Scientist: The target is a NEAT domain-containing protein from Bacillota.

Target sequence: MSKFKRFLAVFLAAAMTLSGASYADDAVPAETAETGTDAVAPISNNYYNTPIARLTNKGNGKMSIYFSITAKYKMKKLGATSVNIYKNGKFYTYFFYSQSGWEDIMAYNTTSMSFTKSYTGSTGASYYVVVAAFAYNGSSEKSEQAITNTINT

Starting minibinder: MIEKFEEIFKKIKIKVKEKTKSEEVFHMLYNFELMLEYVKENPTPSNIKRLKNSLKDLLKFLKEKGIVVDVEFDFED

Computed backbone of the complex, before any changes:
């Protein structure tokens, strides 16, 4: 298991423990599955449709990072909180939407957004990108990882 | 120098846990932790500069959320 997955699981578990101590006694898995339409699991994501993330090789170590997300209703914040670069299967660096030059990966008061960001890496390496998709409706947040294809530079 | 970043991050984690339950904020802490761990294993001057910038950006983000963490750190090199 990659170091990234272990760290992410620990952080999410800690946050969910603070808010979700009651989860164990709800038998929610059976009930959510039991809607018979658990395949409909529209309940599991009432915020947005599956985000799209794609990495395009531009040559000479350059790549283009595409992300798109469409909300089911207008969101106060919609987009990505971060873009995470993985080189040769390992975490390498990341960018927040609050950083200079990266503000455009988050949008506001909208039902949809997309972006294309450039990144210059090394030649002769493999890259994939993990985009932390995020939606905030004014009361509640939803996030997930949207993972690109892998390219070889 | 890495020890300084670790000390500062400990203070940040404590303050954030006092101030918010926001999943967004904890995800930002996690991203910084990933960068910190990468730079610990690869402590080149370039990577240390990247970690400095990440810390600067994290503190700016937290301040915008009303979470101020007093740190003594030179961000200007």
């Amino acid at each position: 298991m990659s170091k990234f997955k272990r760290f992410l699981a620990v952080f999410l578990a800690a946050a969910m423990t603070l808010s979700g101590a009651s989860y164990a006694d709800d038998a929610v898995p059976a009930e959510t599955a039991e809607t018979g339409t658990d395949a409909v699991a529209p309940i599991s994501n009432n915020y947005y449709n599956t985000p799209i993330a794609r990495l395009t090789n531009k040559g000479n170590g350059k790549m283009s990072i595409y992300f798109s997300i469409t909300a089911k209703y207008k969101m106060k914040k919609l987009g990505a909180t971060s873009v995470n670069i993985y080189k040769n299967g390992k975490f390498y660096t990341y960018f927040f939407y609050s950083q200079s030059g990266w503000e455009d990966i988050m949008a506001y008061n909208t039902t949809s957004m997309s972006f294309t960001k450039s990144y210059t890496g090394s030649t002769g390496a493999s890259y994939y990108v993990v985009v932390a998709a995020f939606a905030y409706n004014g009361s509640s947040e939803k996030s997930e990882q949207a993972i690109t294809n892998t390219i070889n530079t | 120098m890495i020890e300084k970043f670790e000390e500062i991050f400990k203070k940040i984690k404590i303050k954030v846990k006092e101030k918010t339950k926001s999943e967004e904020v904890f995800h930002m802490l996690y991203n910084f932790e990933l960068m910190l761990e990468y730079v610990k294993e690869n402590p080149t001057p370039s990577n240390i500069k990247r970690l400095k910038n990440s810390l600067k950006d994290l503190l700016k983000f937290l301040k915008e959320k009303g979470i101020v963490v007093d740190v003594e750190f030179d961000f200007e090199d």

Colleague: All the structures and binding outcomes here are computed, not measured.

Scientist: What does Glu24→Arg do, in the binder's second helix?

Colleague: It is predicted to weaken binding greatly, so the starting design remains the current lead. Glu24 forms a salt bridge with the target's Lys77, hydrogen-bonds to its Tyr97 and lies against its Thr81 and Phe134. With arginine, the binder has no reliable placement. A positive charge facing Lys77 probably turns attraction into repulsion.

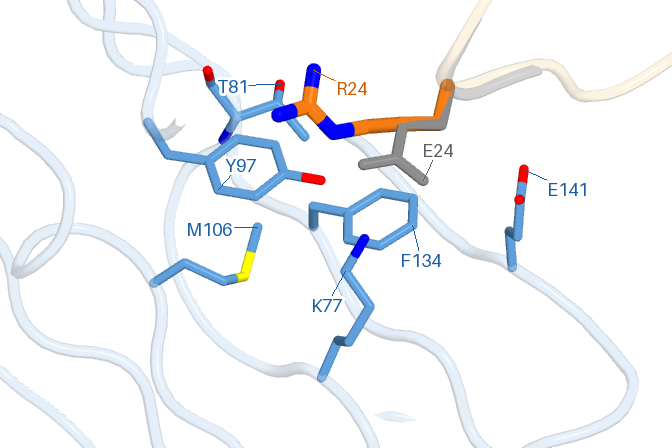
Glu24→Arg overlaid on the earlier pose near Lys77 and Tyr97, with the old side chain gray, the new one orange and target residues blue. The close-ups each come from a single predicted structure, whose polar contacts are dashed; the text goes by what most predictions agree on, which may be fewer bonds.

Scientist: And Met28→Lys + Tyr38→Ile, along the same helix?

Colleague: That design is a much poorer predicted binder. Met28 rests on the target's Thr81, Phe96 and Tyr97, and Tyr38 on its Tyr92, but the variant's position is uncertain. Burying a charge among aromatic rings could be costly, as could losing the tyrosine's broad face.

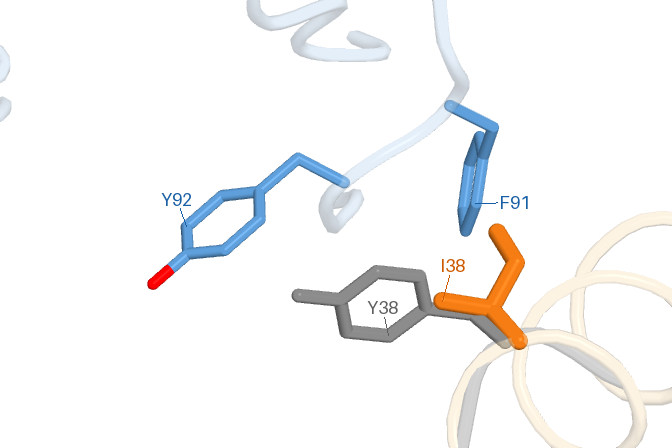
Tyr38→Ile overlaid on the earlier pose, beside target Phe91 and Tyr92.

Scientist: How about Glu24→Trp + Glu33→Met?

Colleague: The pair is expected to hurt, and no dependable arrangement emerges. Glu33, also in helix 2, has no lasting target contact to lose. I suspect the tryptophan, which cannot form the salt bridge to the target's Lys77, though the mutations aren't separated.

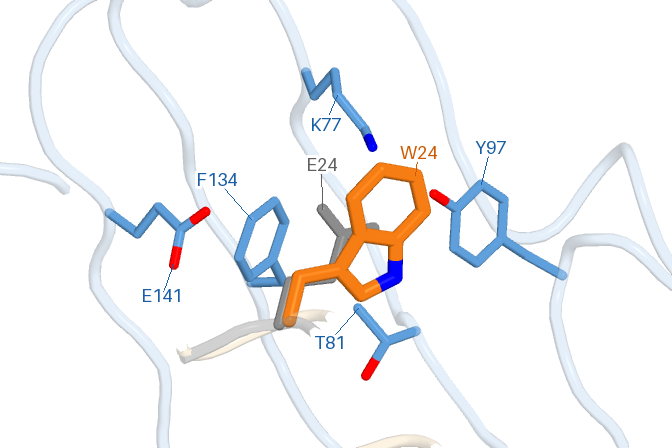
Glu24→Trp superimposed on the earlier pose, near target Lys77, Tyr97 and Phe134.

Scientist: What happens with Glu24→Asp + Met35→Leu?

Colleague: This is a far better predicted binder and becomes the current lead. Asp24 keeps the salt bridge to the target's Lys77 and the hydrogen bond to its Tyr97. Further down helix 2, Leu35 meets target Phe91 and Tyr94, where methionine met Thr93 and Tyr94. The binder shifts, bringing its His27 onto the target's Thr81 and Phe96, while its Met28 leaves Thr81 and Tyr97. The shorter acid may let the helix sit better, but the credit belongs to the pair.

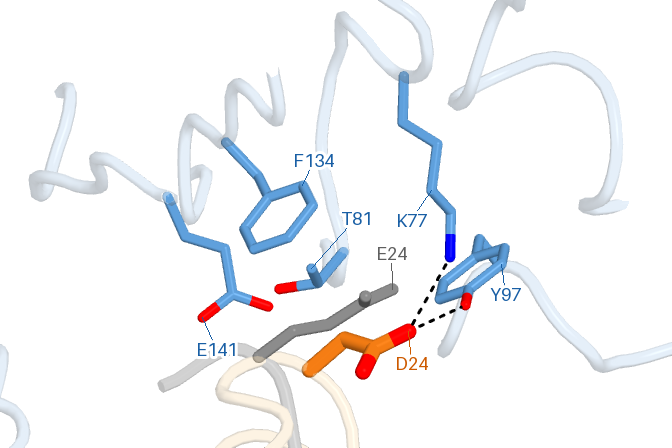
Glu24→Asp with target Lys77, Thr81, Tyr97, Phe134 and Glu141.

Scientist: From there, Leu34→Gln + Leu35→Tyr?

Colleague: By the score, it is inferior. Gln34 still touches the target's Phe91, and Tyr35 adds contact with its Thr93. However, binder Arg50 and Ser54 lose hydrogen bonds to the target's Tyr92 backbone and Tyr94, respectively. Both new side chains bring polar groups to an aromatic patch, which may suit it less well.

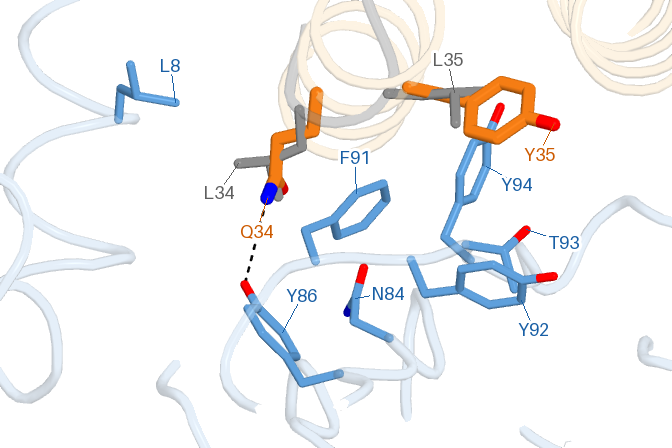
Leu34→Gln + Leu35→Tyr near target Phe91, Thr93 and Tyr94.

Scientist: What about Leu34→Ile + Asp57→Thr?

Colleague: Those are predicted to be very harmful. In the current lead, Leu34 sits against the target's Phe91, and Asp57, in helix 3, against its Gln99. The variant cannot be placed with confidence. Both replacements branch close to the backbone, which may strain the helices or spoil their fit.

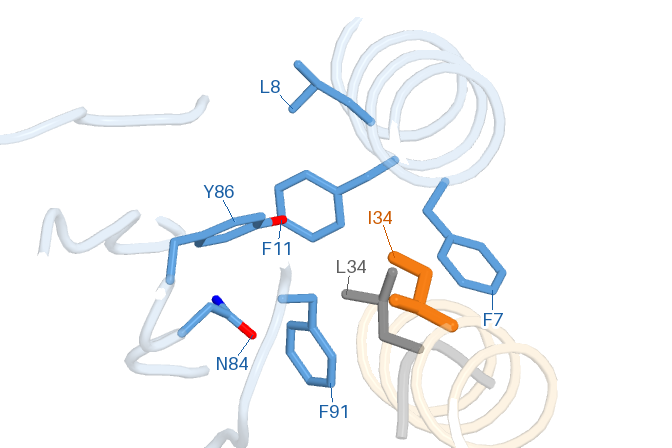
Leu34→Ile with target Asn84, Tyr86 and Phe91.

Scientist: And Leu29→Met + Phe32→Met, in helix 2?

Colleague: They are predicted to be harmless, without displacing the current lead. Position 29 makes no persistent target contact either way, and position 32 only grazes the target's Tyr94. Binder Tyr30 gains contact with target Leu12, while binder Ser54 loses its hydrogen bond. These peripheral sites seem to tolerate another hydrophobic residue.

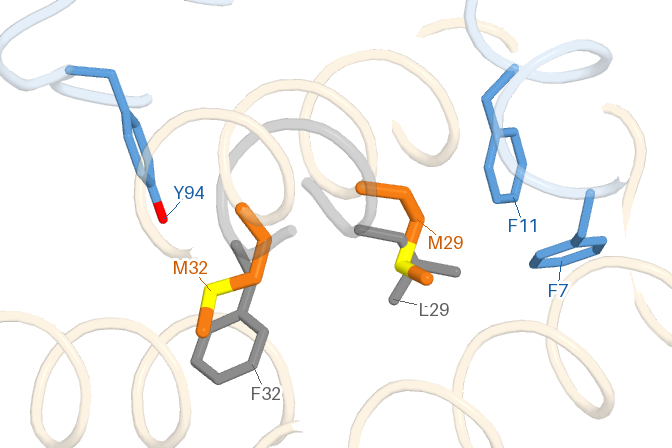
Leu29→Met + Phe32→Met with target Phe7, Phe11 and Tyr94.

Scientist: How does Leu35→Phe + Ser54→Asp fare?

Colleague: It is predicted to strengthen binding, and takes over as the current lead. Phe35 covers the target's Phe91 and Tyr94 and also reaches Thr93. Asp54, in helix 3, touches and hydrogen-bonds to Tyr94, as serine did. The pose moves, and binder Arg50 switches its backbone hydrogen bond from target Tyr92 to Tyr94. A nonpolar ring and a charged hydrogen-bond acceptor both plausibly suit this strand, but their shares are unknown.

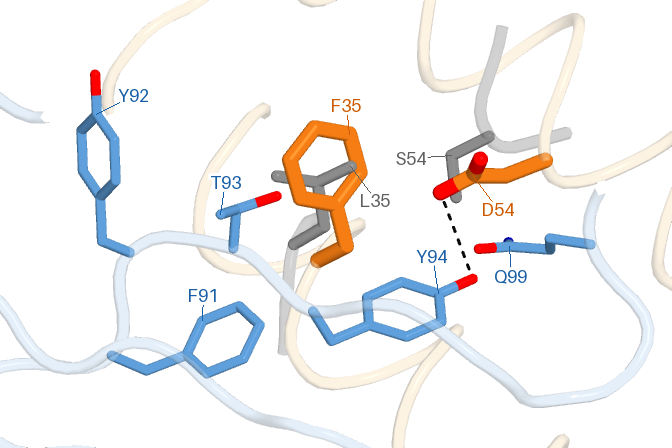
Leu35→Phe + Ser54→Asp beside target Phe91, Thr93 and Tyr94.

Scientist: What does Phe61→Ser do, further along helix 3?

Colleague: It makes a poorer predicted binder. Phe61 lies across the target's Phe96, Tyr97 and Ser98, whereas serine only brushes Ser98. Binder Tyr30 picks up target Leu8, but that apparently cannot replace the lost aromatic packing.

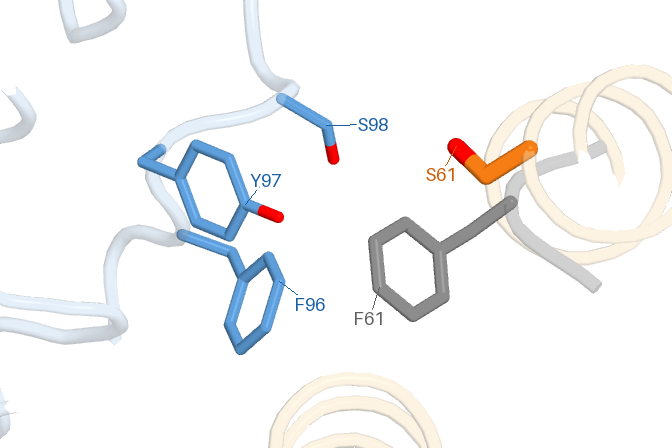
Phe61→Ser with target Phe96, Tyr97 and Ser98.

Scientist: And Lys13→Phe + Asn31→Phe?

Colleague: Together they are expected to hurt badly. In helix 1, Phe13 reaches the target's Leu8, Phe11 and Leu12, where lysine had no regular partner. In helix 2, Phe31 touches target Ser82 and Asn84 but cannot hydrogen-bond to them as Asn31 does. Binder Tyr38 also leaves target Phe91. Covering polar groups without satisfying them may cost more than the added packing returns.

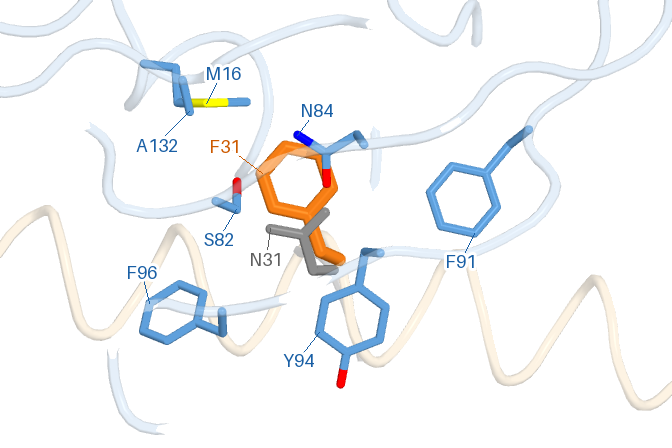
Asn31→Phe near target Ser82, Asn84 and Tyr94.

Scientist: What about Lys17→Val + Tyr30→Ile?

Colleague: This design is inferior by the score. Neither original residue holds a stable target contact. Val17, in helix 1, skims the target's Met1 and Phe4, and Ile30, in helix 2, settles on its Leu8 and Phe11. The binder shifts, and its Tyr38 loses target Phe91. Contact with the target's N-terminal segment may come at the expense of its strands.

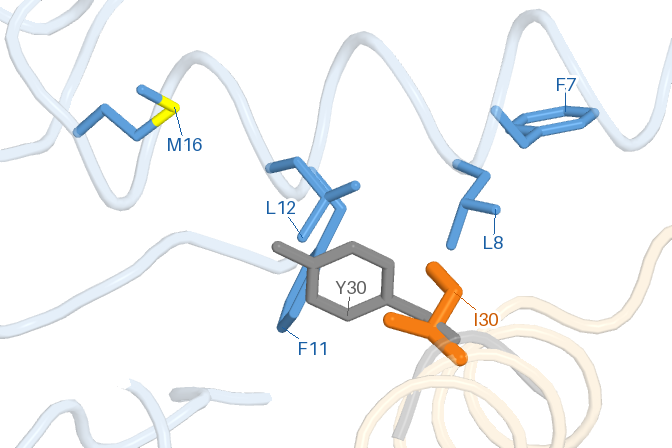
Tyr30→Ile with target Leu8, Phe11 and Leu12.

Scientist: And Phe26→Ala, in helix 2?

Colleague: Predicted binding is about the same, so the current lead stays. The pose shifts, but neither side chain consistently touches the target, so the ring seems to contribute little to the interface.

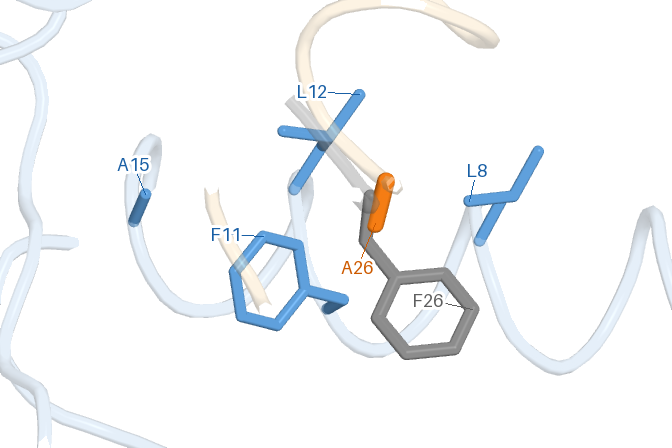
Phe26→Ala with target Leu8, Phe11, Leu12 and Ala15.

Scientist: How about Asp24→Asn + Phe32→Tyr?

Colleague: That is predicted to weaken binding sharply, and leaves the binder's placement in doubt. Asparagine is about aspartate's size but lacks the charge to pair with the target's Lys77. That seems the likelier cause, since Phe32 hardly meets the target's Tyr94, though the added hydroxyl could matter too.

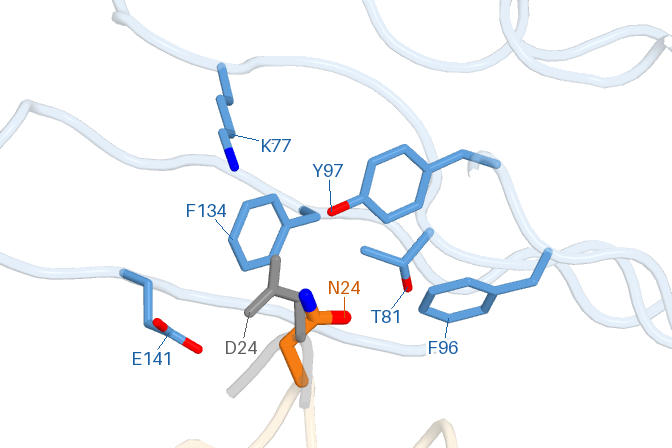
Asp24→Asn near target Lys77, Tyr97 and Phe134.

Scientist: What comes of Phe32→Lys + Glu37→Asp?

Colleague: It is far inferior by the score. Lys32 gains a hydrogen bond and closer contact with the target's Tyr94, while binder Asp54 stops packing against that ring. Position 37, also in helix 2, has no firm target contact before or after. These changes don't explain so large a drop.

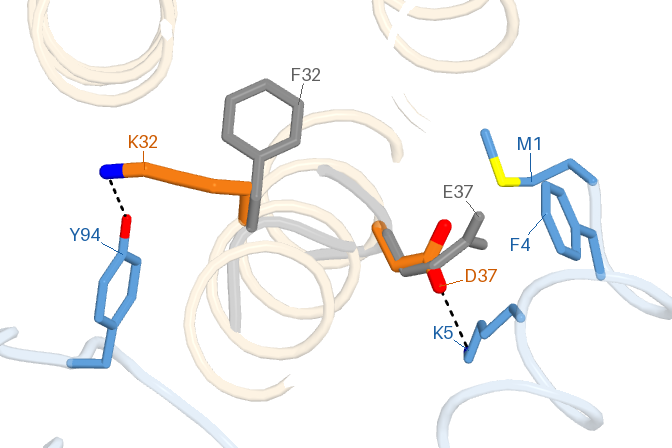
Phe32→Lys + Glu37→Asp with target Met1, Phe4, Lys5 and Tyr94.

Scientist: And Phe61→Trp?

Colleague: It is predicted to be harmless but no gain, so Phe61 stays. Tryptophan covers the same target residues, Phe96, Tyr97 and Ser98, although the pose moves and binder Asp54 loses its packing on target Tyr94. Given the serine result, this site appears to want a large ring, and either will do.

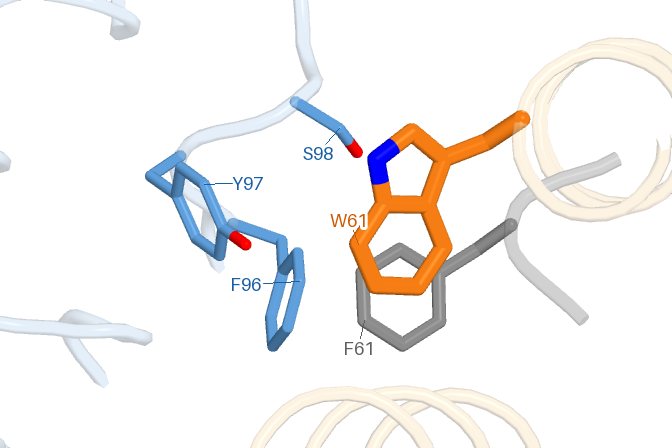
Phe61→Trp against target Phe96, Tyr97 and Ser98.

Scientist: What about Phe32→Ser + Asp54→Pro?

Colleague: The result is a much poorer predicted binder. Ser32, like phenylalanine, just grazes the target's Tyr94, but Pro54 gives up aspartate's hydrogen bond and most of its contact with that residue. The binder shifts, and its Arg50 loses the Tyr94 backbone, though its Asp57 gains a hydrogen bond to target Gln99. Proline may well distort helix 3, and serine could destabilize the fold too.

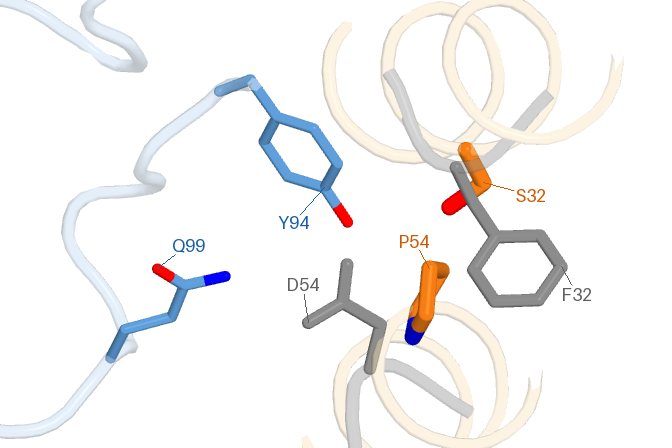
Phe32→Ser + Asp54→Pro with target Tyr94 and Gln99.

Scientist: And Glu23→Ser + Glu33→Gln?

Colleague: They are expected to hurt. Glu23, at the start of helix 2, lies against the target's Glu141 and hydrogen-bonds to its Ser143. Serine keeps the backbone hydrogen bond to Glu141, adds another and removes the like-charge pairing, but loses the packing and the Ser143 bond. Position 33 still has no steady partner. Glutamate's reach may outweigh its repulsion here.

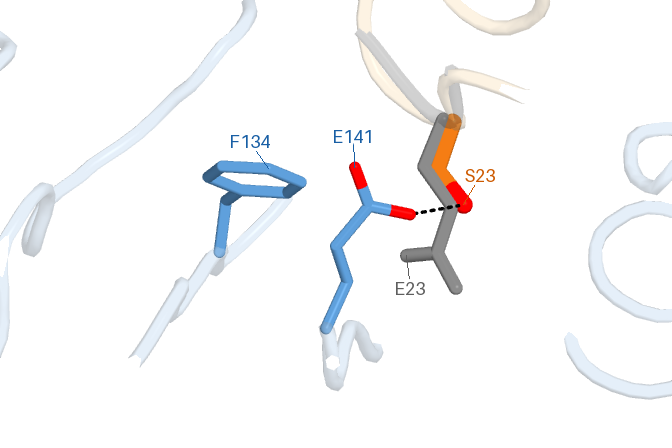
Glu23→Ser near target Phe134 and Glu141, with the old binder overlaid on the new pose.

Scientist: What does Met28→Phe do?

Colleague: It is predicted to be helpful, and becomes the current lead. Met28 touches only the target's Phe96, while phenylalanine spans Tyr94 and Phe96. Binder Asp54 and Asp57 also gain hydrogen bonds to target Gln99. This mutation comes alone, so it earns the credit, probably because its ring fits against both aromatics and helps seat helix 3.

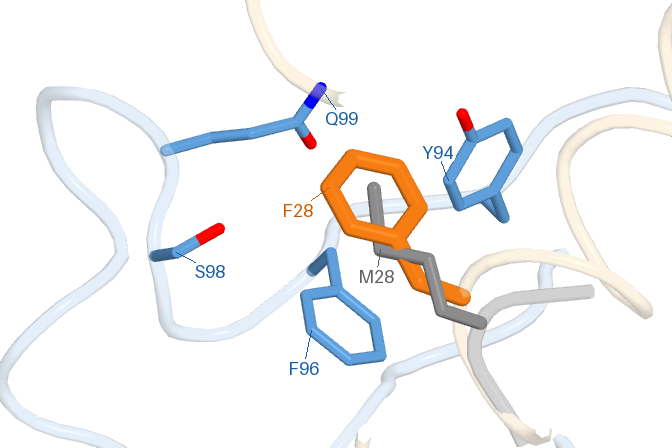
Met28→Phe with target Tyr94, Phe96, Ser98 and Gln99.

Scientist: Which design is best overall?

Colleague: That one, carrying Glu24→Asp + Met28→Phe + Met35→Phe + Ser54→Asp relative to the start. It is a far better predicted binder than the starting design, with a confidently modelled interface.

Final sequence: MIEKFEEIFKKIKIKVKEKTKSEDVFHFLYNFELFLEYVKENPTPSNIKRLKNDLKDLLKFLKEKGIVVDVEFDFED

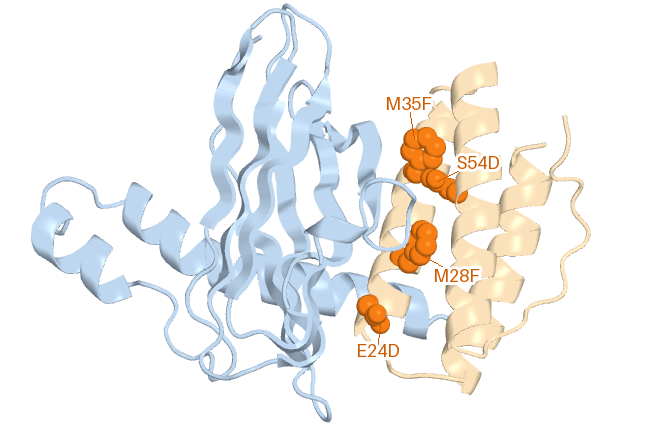
The final complex, with the target pale blue, the binder pale orange and side chains that differ from the start as orange spheres.

Scientist: So what does this target want from a binder?

Colleague: The predictions favor hydrophobic side chains from helices 2 and 3 over the target's aromatic stretch from Phe91 to Tyr97: phenylalanine at binder positions 28 and 35, leucine at 34, tyrosine at 38, and phenylalanine or tryptophan at 61.

Around these, they favor an acid at 24, aspartate in the best design, facing the target's Lys77. Binder Glu23 and His27 reach target Ser143, binder Asn31 pairs with target Ser82 and Asn84, and binder Arg50, Asp54 and Asp57 bond along the target from Thr93 to Gln99.

The clearest things to avoid are a positive charge at 24 and a small polar residue at 61. With less certainty, since the mutations come in pairs, the predictions also disfavor a neutral residue at 24, lysine at 28, a ring at 31, polar residues at 32 and proline at 54. Extra packing on the target's N-terminal segment brings no predicted gain in these designs.